The binder covers a surface where a helix, neighbouring strands and nearby loops present aromatic and aliphatic side chains, edged by charged ones. The target is a DUF4761 domain-containing protein from Enterobacterales, possibly just one domain of it, and the binder is a nanobody, numbered sequentially. All structures and binding outcomes here are computed, not measured.

Target: MQQVNYQLIRYKSHCSIYRGFSVHKLPRNATRKITQYRVTLGDDSFGKFDALAQATGFIDRLFEGRK

Starting binder: QVQLQESGGGLVAAGGSLRLSCAASGNIENINFMGWYRQAPGKERELVASILRSGYENYADSVKGRFTISRDNAKNTVYLAMASLKPEDTAVYYCAALTISFPKGPGGGSKPRLYWGQGTQVTVSS

A model of the two together, with the target as the first chain:
């Protein structure tokens, strides 16, 4: 098992890539009271999270599905 | 090469309950995420609930406290128990499974792939 430090790579003002998944920053507006982060693979959403670390932590859990 | 088969949809009165099932078959050993999505007419498909191999559950805000996802690992089946149903829950519900595989060797990357069932209709009458 390797210890690997994965990088969050921004490629647009509100979009980053982490471990092959897109992380979309969703700014506050009239209905969204806090900044949220959506994780996608292609057009498919895997959830919205209230913090960037929660989004990347969710992606990390996708790779750790044992025990 | 993952096949997903949904069942359990139907017509139910508001306030009622339904339980959806999704059985996975084929090359299931690398399924790390299973979830339920729904799509109402004129709306985009949205994630309703998901469960990771680790047991981590996630729910859309609109269904928290009313829907429960669970998994039977022996049958490779996930369930969505839906209670206190509302007309706005009316939609086609789709099961999805994400496989992640890790090719051997230092240069190997993950290969995530998402598979879909054909959908099952849930209709909640007022």
């Amino acid at each position: 098992m390797q210890q690997v430090n994965y990088q969050l790579i921004r490629y647009k003002s509100h979009c980053s890539i982490y471990r092959g998944f897109s992380v979309h920053k969703l700014p506050r507006n009239a209905t969204r009271k806090i900044t949220q982060y959506r994780v996608t693979l292609g057009d498919d959403s895997f959830g919205k999270f209230d913090a960037l670390a929660q989004a990347t932590g969710f992606i990390d859990r996708l790779f750790e599905g044992r025990k | 090469q993952v096949q997903l088969q949904e069942s359990g949809g139907g017509l139910v009165a508001a306030g009622g309950s339904l339980r959806l099932s999704c059985a996975a078959s084929g090359n299931i050993e690398n399924i790390n995420f299973m979830g339920w999505y729904r799509q109402a007419p004129g709306k985009e498909r949205e994630l309703v609930a998901s469960i990771l191999r680790s047991g981590y559950e996630n729910y859309a805000d609109s269904v928290k406290g009313r829907f429960t996802i669970s998994r039977d690992n022996a049958k490779n089946t996930v369930y969505l128990a839906m209670a206190s149903l509302k007309p706005e829950d009316t939609a086609v519900y789709y099961c999805a499974a994400l496989t992640i595989s890790f090719p051997k060797g230092p240069g190997g990357g993950s290969k995530p792939r998402l598979y879909w069932g054909q959908g099952t209709q849930v209709t909640v009458s007022s």

## Round 1: binder positions 33 and 114

With p.Phe33Leu and p.Leu114Phe, predicted binding deteriorates relative to the starting design, which is kept. CDR1's Phe33 lies against target Phe46, Phe58 and Leu62, and CDR3's Leu114 against target Asp44 and Phe46. The variant cannot be placed reliably, so neither substitution can be singled out.

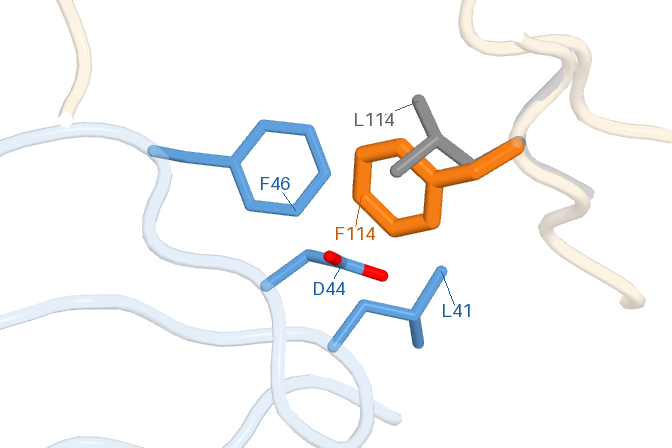
p.Leu114Phe, laid onto the earlier pose near target Leu41, Asp44 and Phe46, with the old side chain gray, the new one orange and target residues blue. These views use one predicted model apiece and draw its polar contacts as dashes; some don't hold up in repeat predictions, and the text doesn't count them.

## Round 2: binder positions 56 and 102

The affinity of the p.Tyr56His, p.Phe102Pro variant is estimated to be lower than the starting design's, so it is dropped. CDR2's Tyr56 meets target Phe58 and Arg61, while CDR3's Phe102 meets target Phe63. Both substitutions reduce aromatic surface against the helix, a possible cause, but the new pose is uncertain.

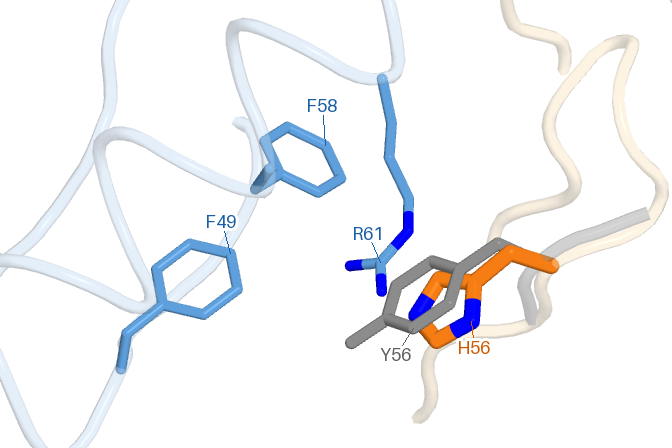
p.Tyr56His, laid onto the earlier pose near target Phe49, Phe58 and Arg61.

## Round 3: binder position 32

Once p.Asn32Ala is made, the binder is predicted to bind far more tightly, becoming the best design so far. In CDR1, Asn32 touches target Leu62 and hydrogen-bonds to its backbone; alanine keeps only the packing. A small nonpolar group may fit here better than an amide that is costly to strip of water.

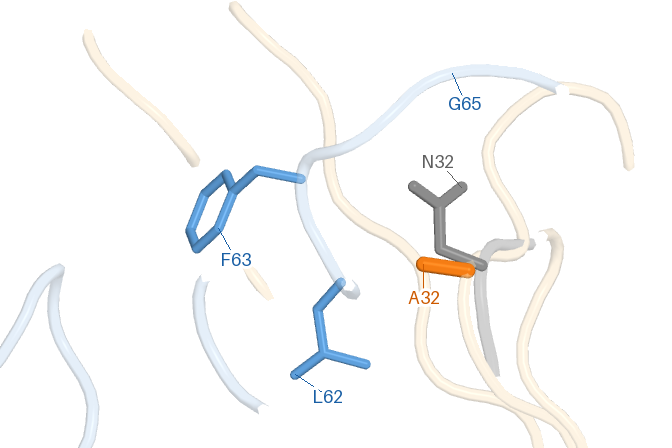
p.Asn32Ala beside target Leu62, Phe63 and Gly65.

## Round 4: binder position 110

Here p.Ser110Arg is evaluated, and the result is a much looser predicted binder, which is discarded. CDR3's Ser110 rests on target Phe63, whereas arginine finds no stable partner. New contacts from binder Tyr37 to target Ser45 and binder Phe102 to target Glu64 do not compensate. The long, charged chain probably fits poorly.

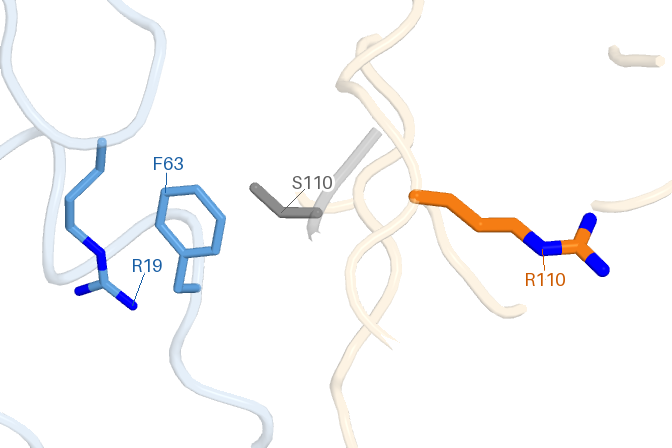
p.Ser110Arg near target Arg19 and Phe63.

## Round 5: binder position 53

As for p.Arg53Gly, the modelled binding is about the same, and arginine stays. This CDR2 residue only grazes target Glu64, Gly65 and Arg66, and glycine still brushes the last two. The arginine apparently contributes little.

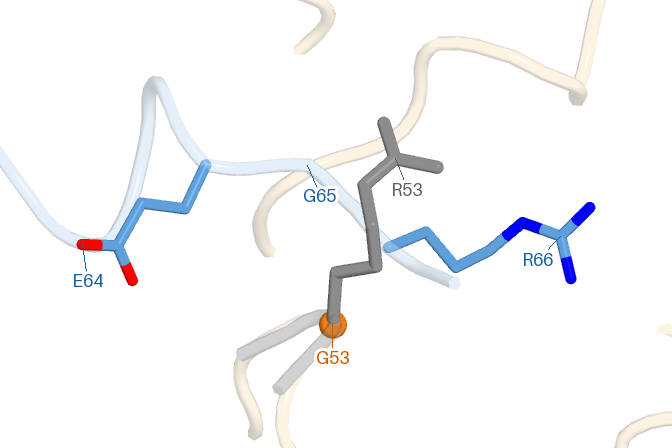
p.Arg53Gly near target Glu64, Gly65 and Arg66.

## Round 6: binder positions 32 and 114

With p.Ala32Leu and p.Leu114Ile, predicted binding deteriorates relative to the best design so far, and both are dropped. Leu32 reaches target Arg66 as well as Leu62, and Ile114 retains target Asp44 and Phe46. Elsewhere, binder Tyr56 gains target Phe58 and binder Ile100 gains Phe21, while binder Ser110 and Pro112 lose target Phe63 and Phe21, respectively. Either substitution could be unsettling CDR3.

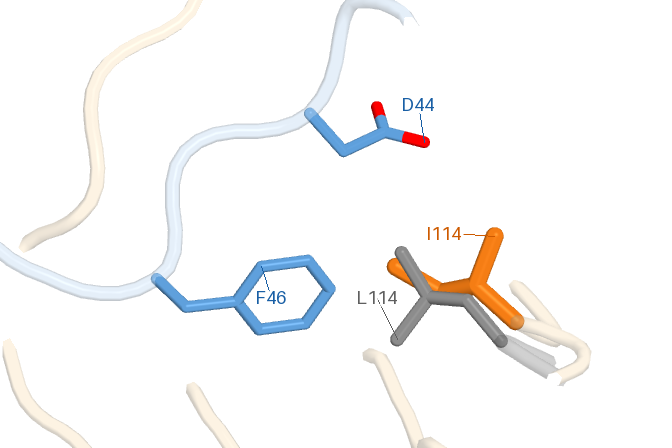
p.Leu114Ile beside target Asp44 and Phe46.

## Round 7: binder position 100

The p.Ile100Lys variant's affinity is estimated to be far lower, and it is set aside. CDR3's Ile100 sits against Leu62 and Phe63 of the target helix. No dependable pose emerges with lysine, but a charge on this hydrophobic patch is a likely problem.

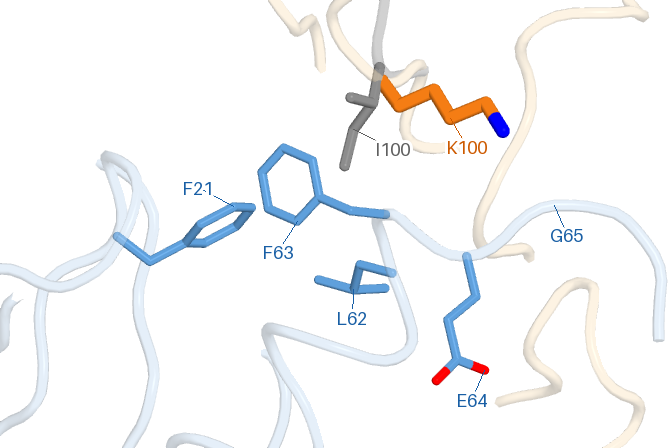
p.Ile100Lys, laid onto the earlier pose near target Phe21, Leu62 and Phe63.

## Round 8: binder position 53

Once p.Arg53Ser is made, the binder is expected to bind much as before, so it is not retained. Where arginine skims the target loop, serine touches target Gly65 and hydrogen-bonds to its backbone. At this probably exposed edge, the bond may merely replace one to water.

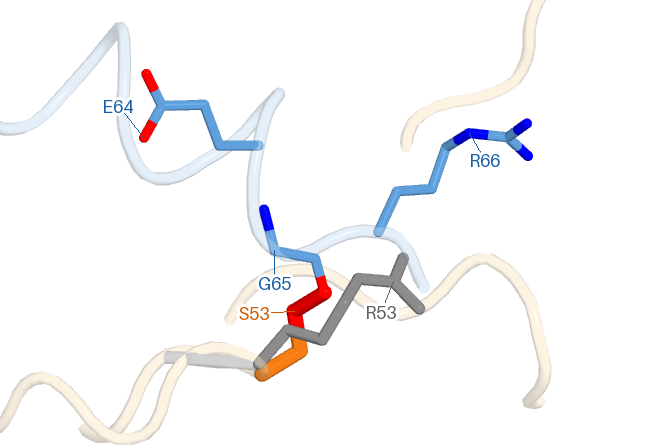
p.Arg53Ser near target Glu64, Gly65 and Arg66.

## Round 9: binder position 33

Here p.Phe33Ile is evaluated, giving a far looser predicted binder, so phenylalanine stays. Isoleucine still meets target Phe46, Phe58 and Leu62. Binder Leu98 loses target Leu62, while binder Asn58 gains a hydrogen bond to target Phe46's backbone. The broad ring probably fills this aromatic cluster better than a branched chain, which also fits round 1.

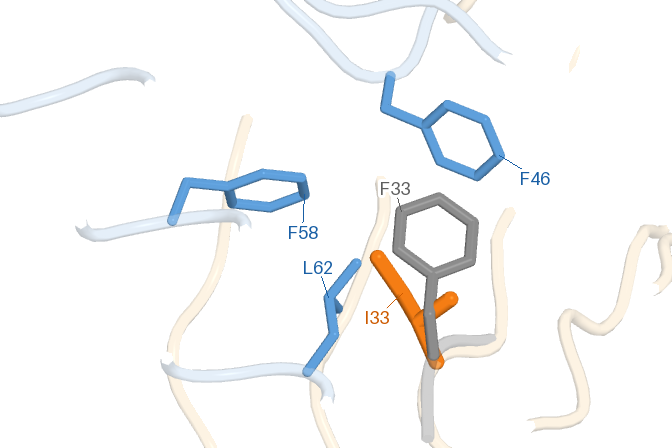
p.Phe33Ile among target Phe46, Phe58 and Leu62.

## Round 10: binder positions 110 and 114

As for p.Ser110Ile with p.Leu114His, the modelled binding is looser, and the pair is dropped. Position 110 loses target Phe63, position 114 loses target Asp44 and Phe46, and the binder shifts. Neither new residue settles against the target. Extra bulk at 110, polarity at 114, or both may be responsible.

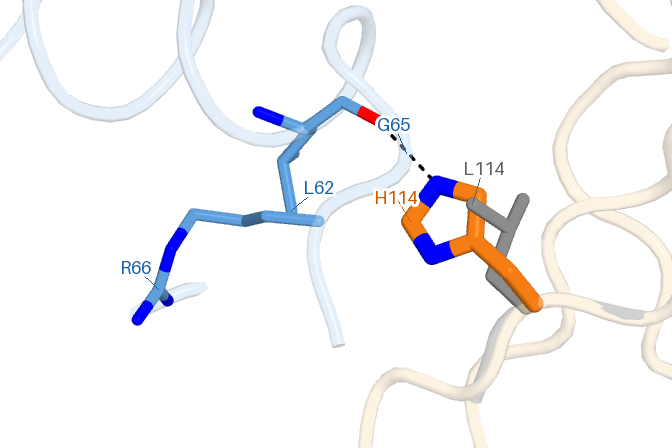
p.Leu114His, with the old binder laid onto the new pose and target Leu62, Gly65 and Arg66 drawn.

## Round 11: binder positions 56 and 112

With p.Tyr56Phe and p.Pro112Leu, predicted binding improves, giving a new best design so far. Phe56 keeps tyrosine's contact with target Arg61. In CDR3, Leu112 retains proline's partners, target Phe21 and Leu41, and adds Gly20. Fuller coverage of the strands may help, though the two effects cannot be separated.

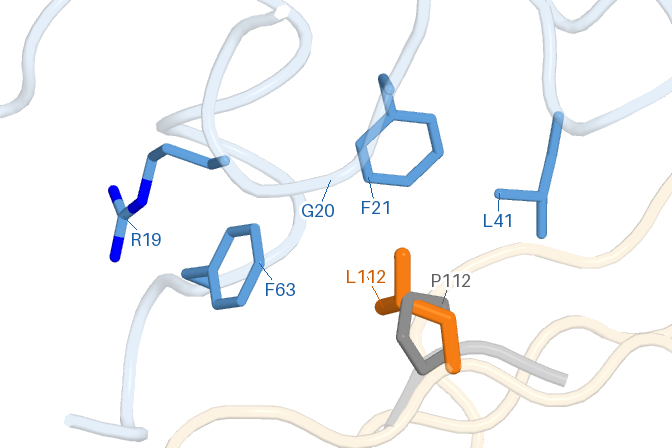
p.Pro112Leu near target Gly20, Phe21 and Leu41.

## Round 12: binder position 54

The p.Ser54Leu variant's affinity is estimated to be close to that of the best design so far, and serine stays. This CDR2 position exchanges target Arg61 for Glu64 and Gly65, and binder Arg53 also meets Gly65. That polar loop seems to offer leucine little.

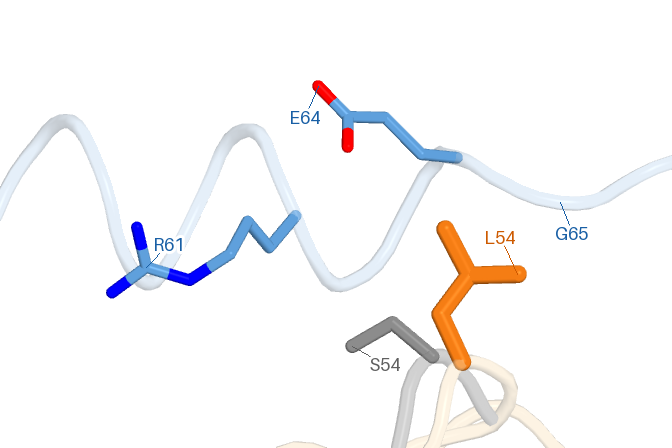
p.Ser54Leu near target Arg61, Glu64 and Gly65.

## Round 13: binder positions 30 and 53

Once p.Asn30Tyr and p.Arg53Gln are made, the binder is expected to bind about as before, and neither is kept. CDR1's Asn30 hardly reaches target Arg66, whereas tyrosine touches target Gly65 and hydrogen-bonds to the backbones of Leu62 and Gly65. Gln53 moves onto target Gly65, removing a like-charge pairing with Arg66, while binder Ser54 loses target Arg61. These contacts leave the flat result unexplained.

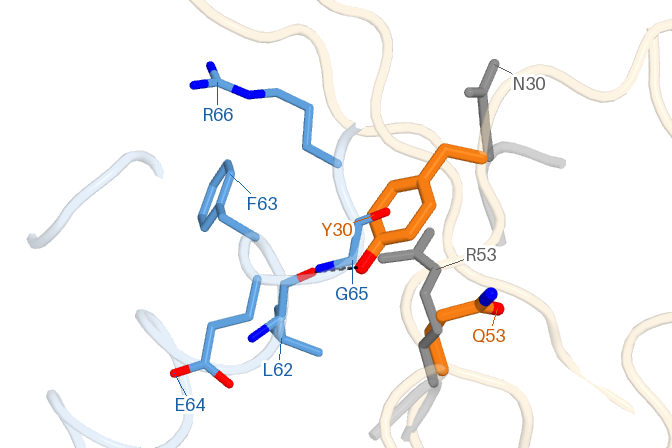
p.Asn30Tyr and p.Arg53Gln near target Leu62, Gly65 and Arg66.

## Round 14: binder positions 53 and 112

Here p.Arg53Glu with p.Leu112Arg is evaluated, and this tighter predicted binder becomes the best design so far. Glu53 replaces the like-charge pairing with a salt bridge to target Arg66, which also gains backbone hydrogen bonds from binder Asn30 and Ile31 and packing from Ala32. Arg112 keeps target Phe21 and Leu41 but loses Gly20. Binder Ser54 and Trp116 release target Arg61 and Asp44, respectively.

Since uncharged residues at 53 change little, attraction may matter more than relief of repulsion, but Arg112 could also account for the gain.

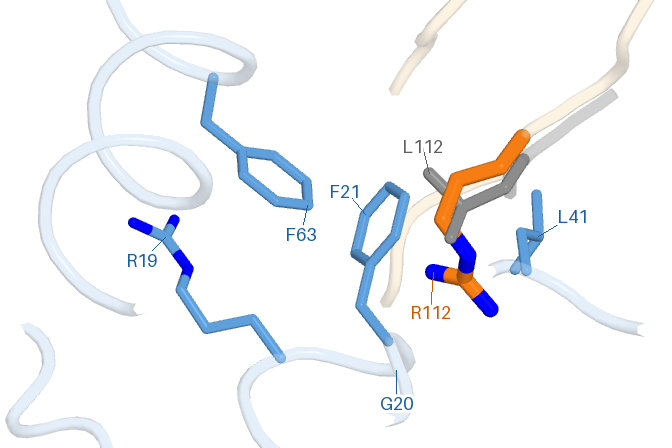
p.Leu112Arg near target Gly20, Phe21 and Leu41.

## Round 15: binder positions 56 and 114

As for p.Phe56Tyr with p.Leu114Val, the modelled binding is essentially unchanged, and neither is carried forward. Either ring at 56 meets target Arg61. The shorter Val114 keeps target Phe46 but loses Asp44, while binder Arg112 gains packing on target Gly20 and hydrogen bonds to the Arg19 and Gly20 backbones. These changes may be minor or may cancel.

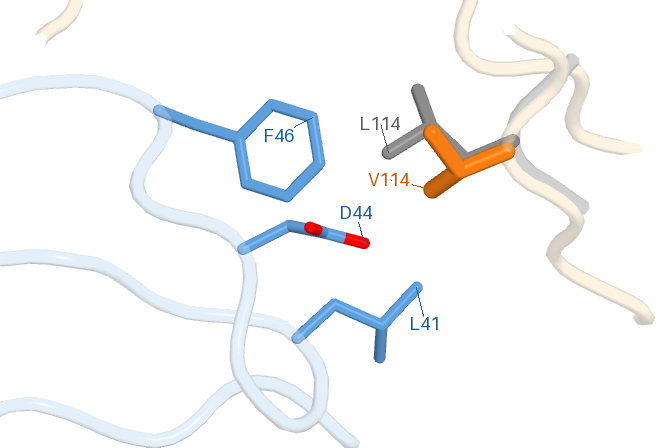
p.Leu114Val near target Leu41, Asp44 and Phe46.

## Round 16: binder position 54

With p.Ser54Leu on this newer background, predicted binding stays about level, and serine remains. Leucine trades a faint contact with target Arg61 for packing on Glu64, and binder Arg112 again engages target Arg19 and Gly20. Added contacts at the rim seem to count for little.

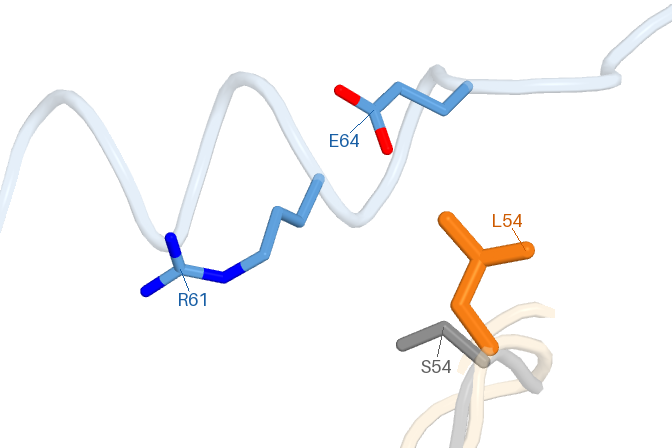
p.Ser54Leu near target Arg61 and Glu64.

## What the target asks of a binder

The best design overall is that of round 14, carrying p.Asn32Ala, p.Arg53Glu, p.Tyr56Phe and p.Pro112Arg. It is predicted to bind far better than the start, with moderate confidence in the modelled interface.

Final binder: QVQLQESGGGLVAAGGSLRLSCAASGNIENIAFMGWYRQAPGKERELVASILESGFENYADSVKGRFTISRDNAKNTVYLAMASLKPEDTAVYYCAALTISFPKGPGGGSKRRLYWGQGTQVTVSS

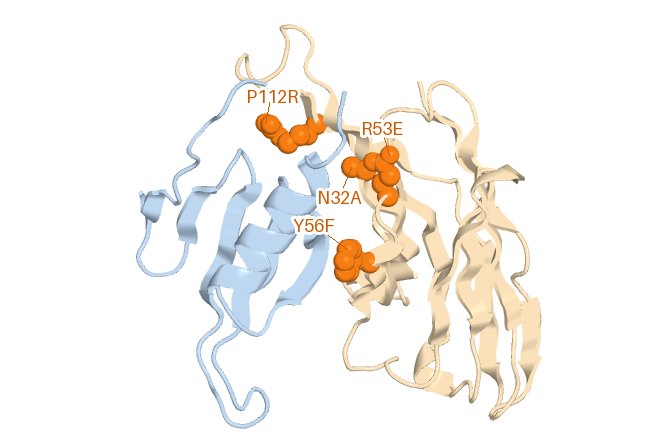
The final complex, with the target pale blue, the binder pale orange and side chains that differ from the start as orange spheres.

The predictions favor hydrophobic coverage of target Phe21, Phe46, Phe58, Leu62 and Phe63. On the binder, that means an aromatic ring at 33, nonpolar Ile100, small Ala32 and compact Ser110, with Leu98, Phe102 and Leu114 completing the surface. Paired substitutions give weaker support for an acid at 53 facing target Arg66, phenylalanine or tyrosine at 56 against Arg61, and a longer chain at 112 across Phe21 and Leu41.

The predictions disfavor lysine at 100, arginine at 110, isoleucine at 33 and a return to asparagine at 32. They show little reward for leucine at 54 or an uncharged replacement at 53.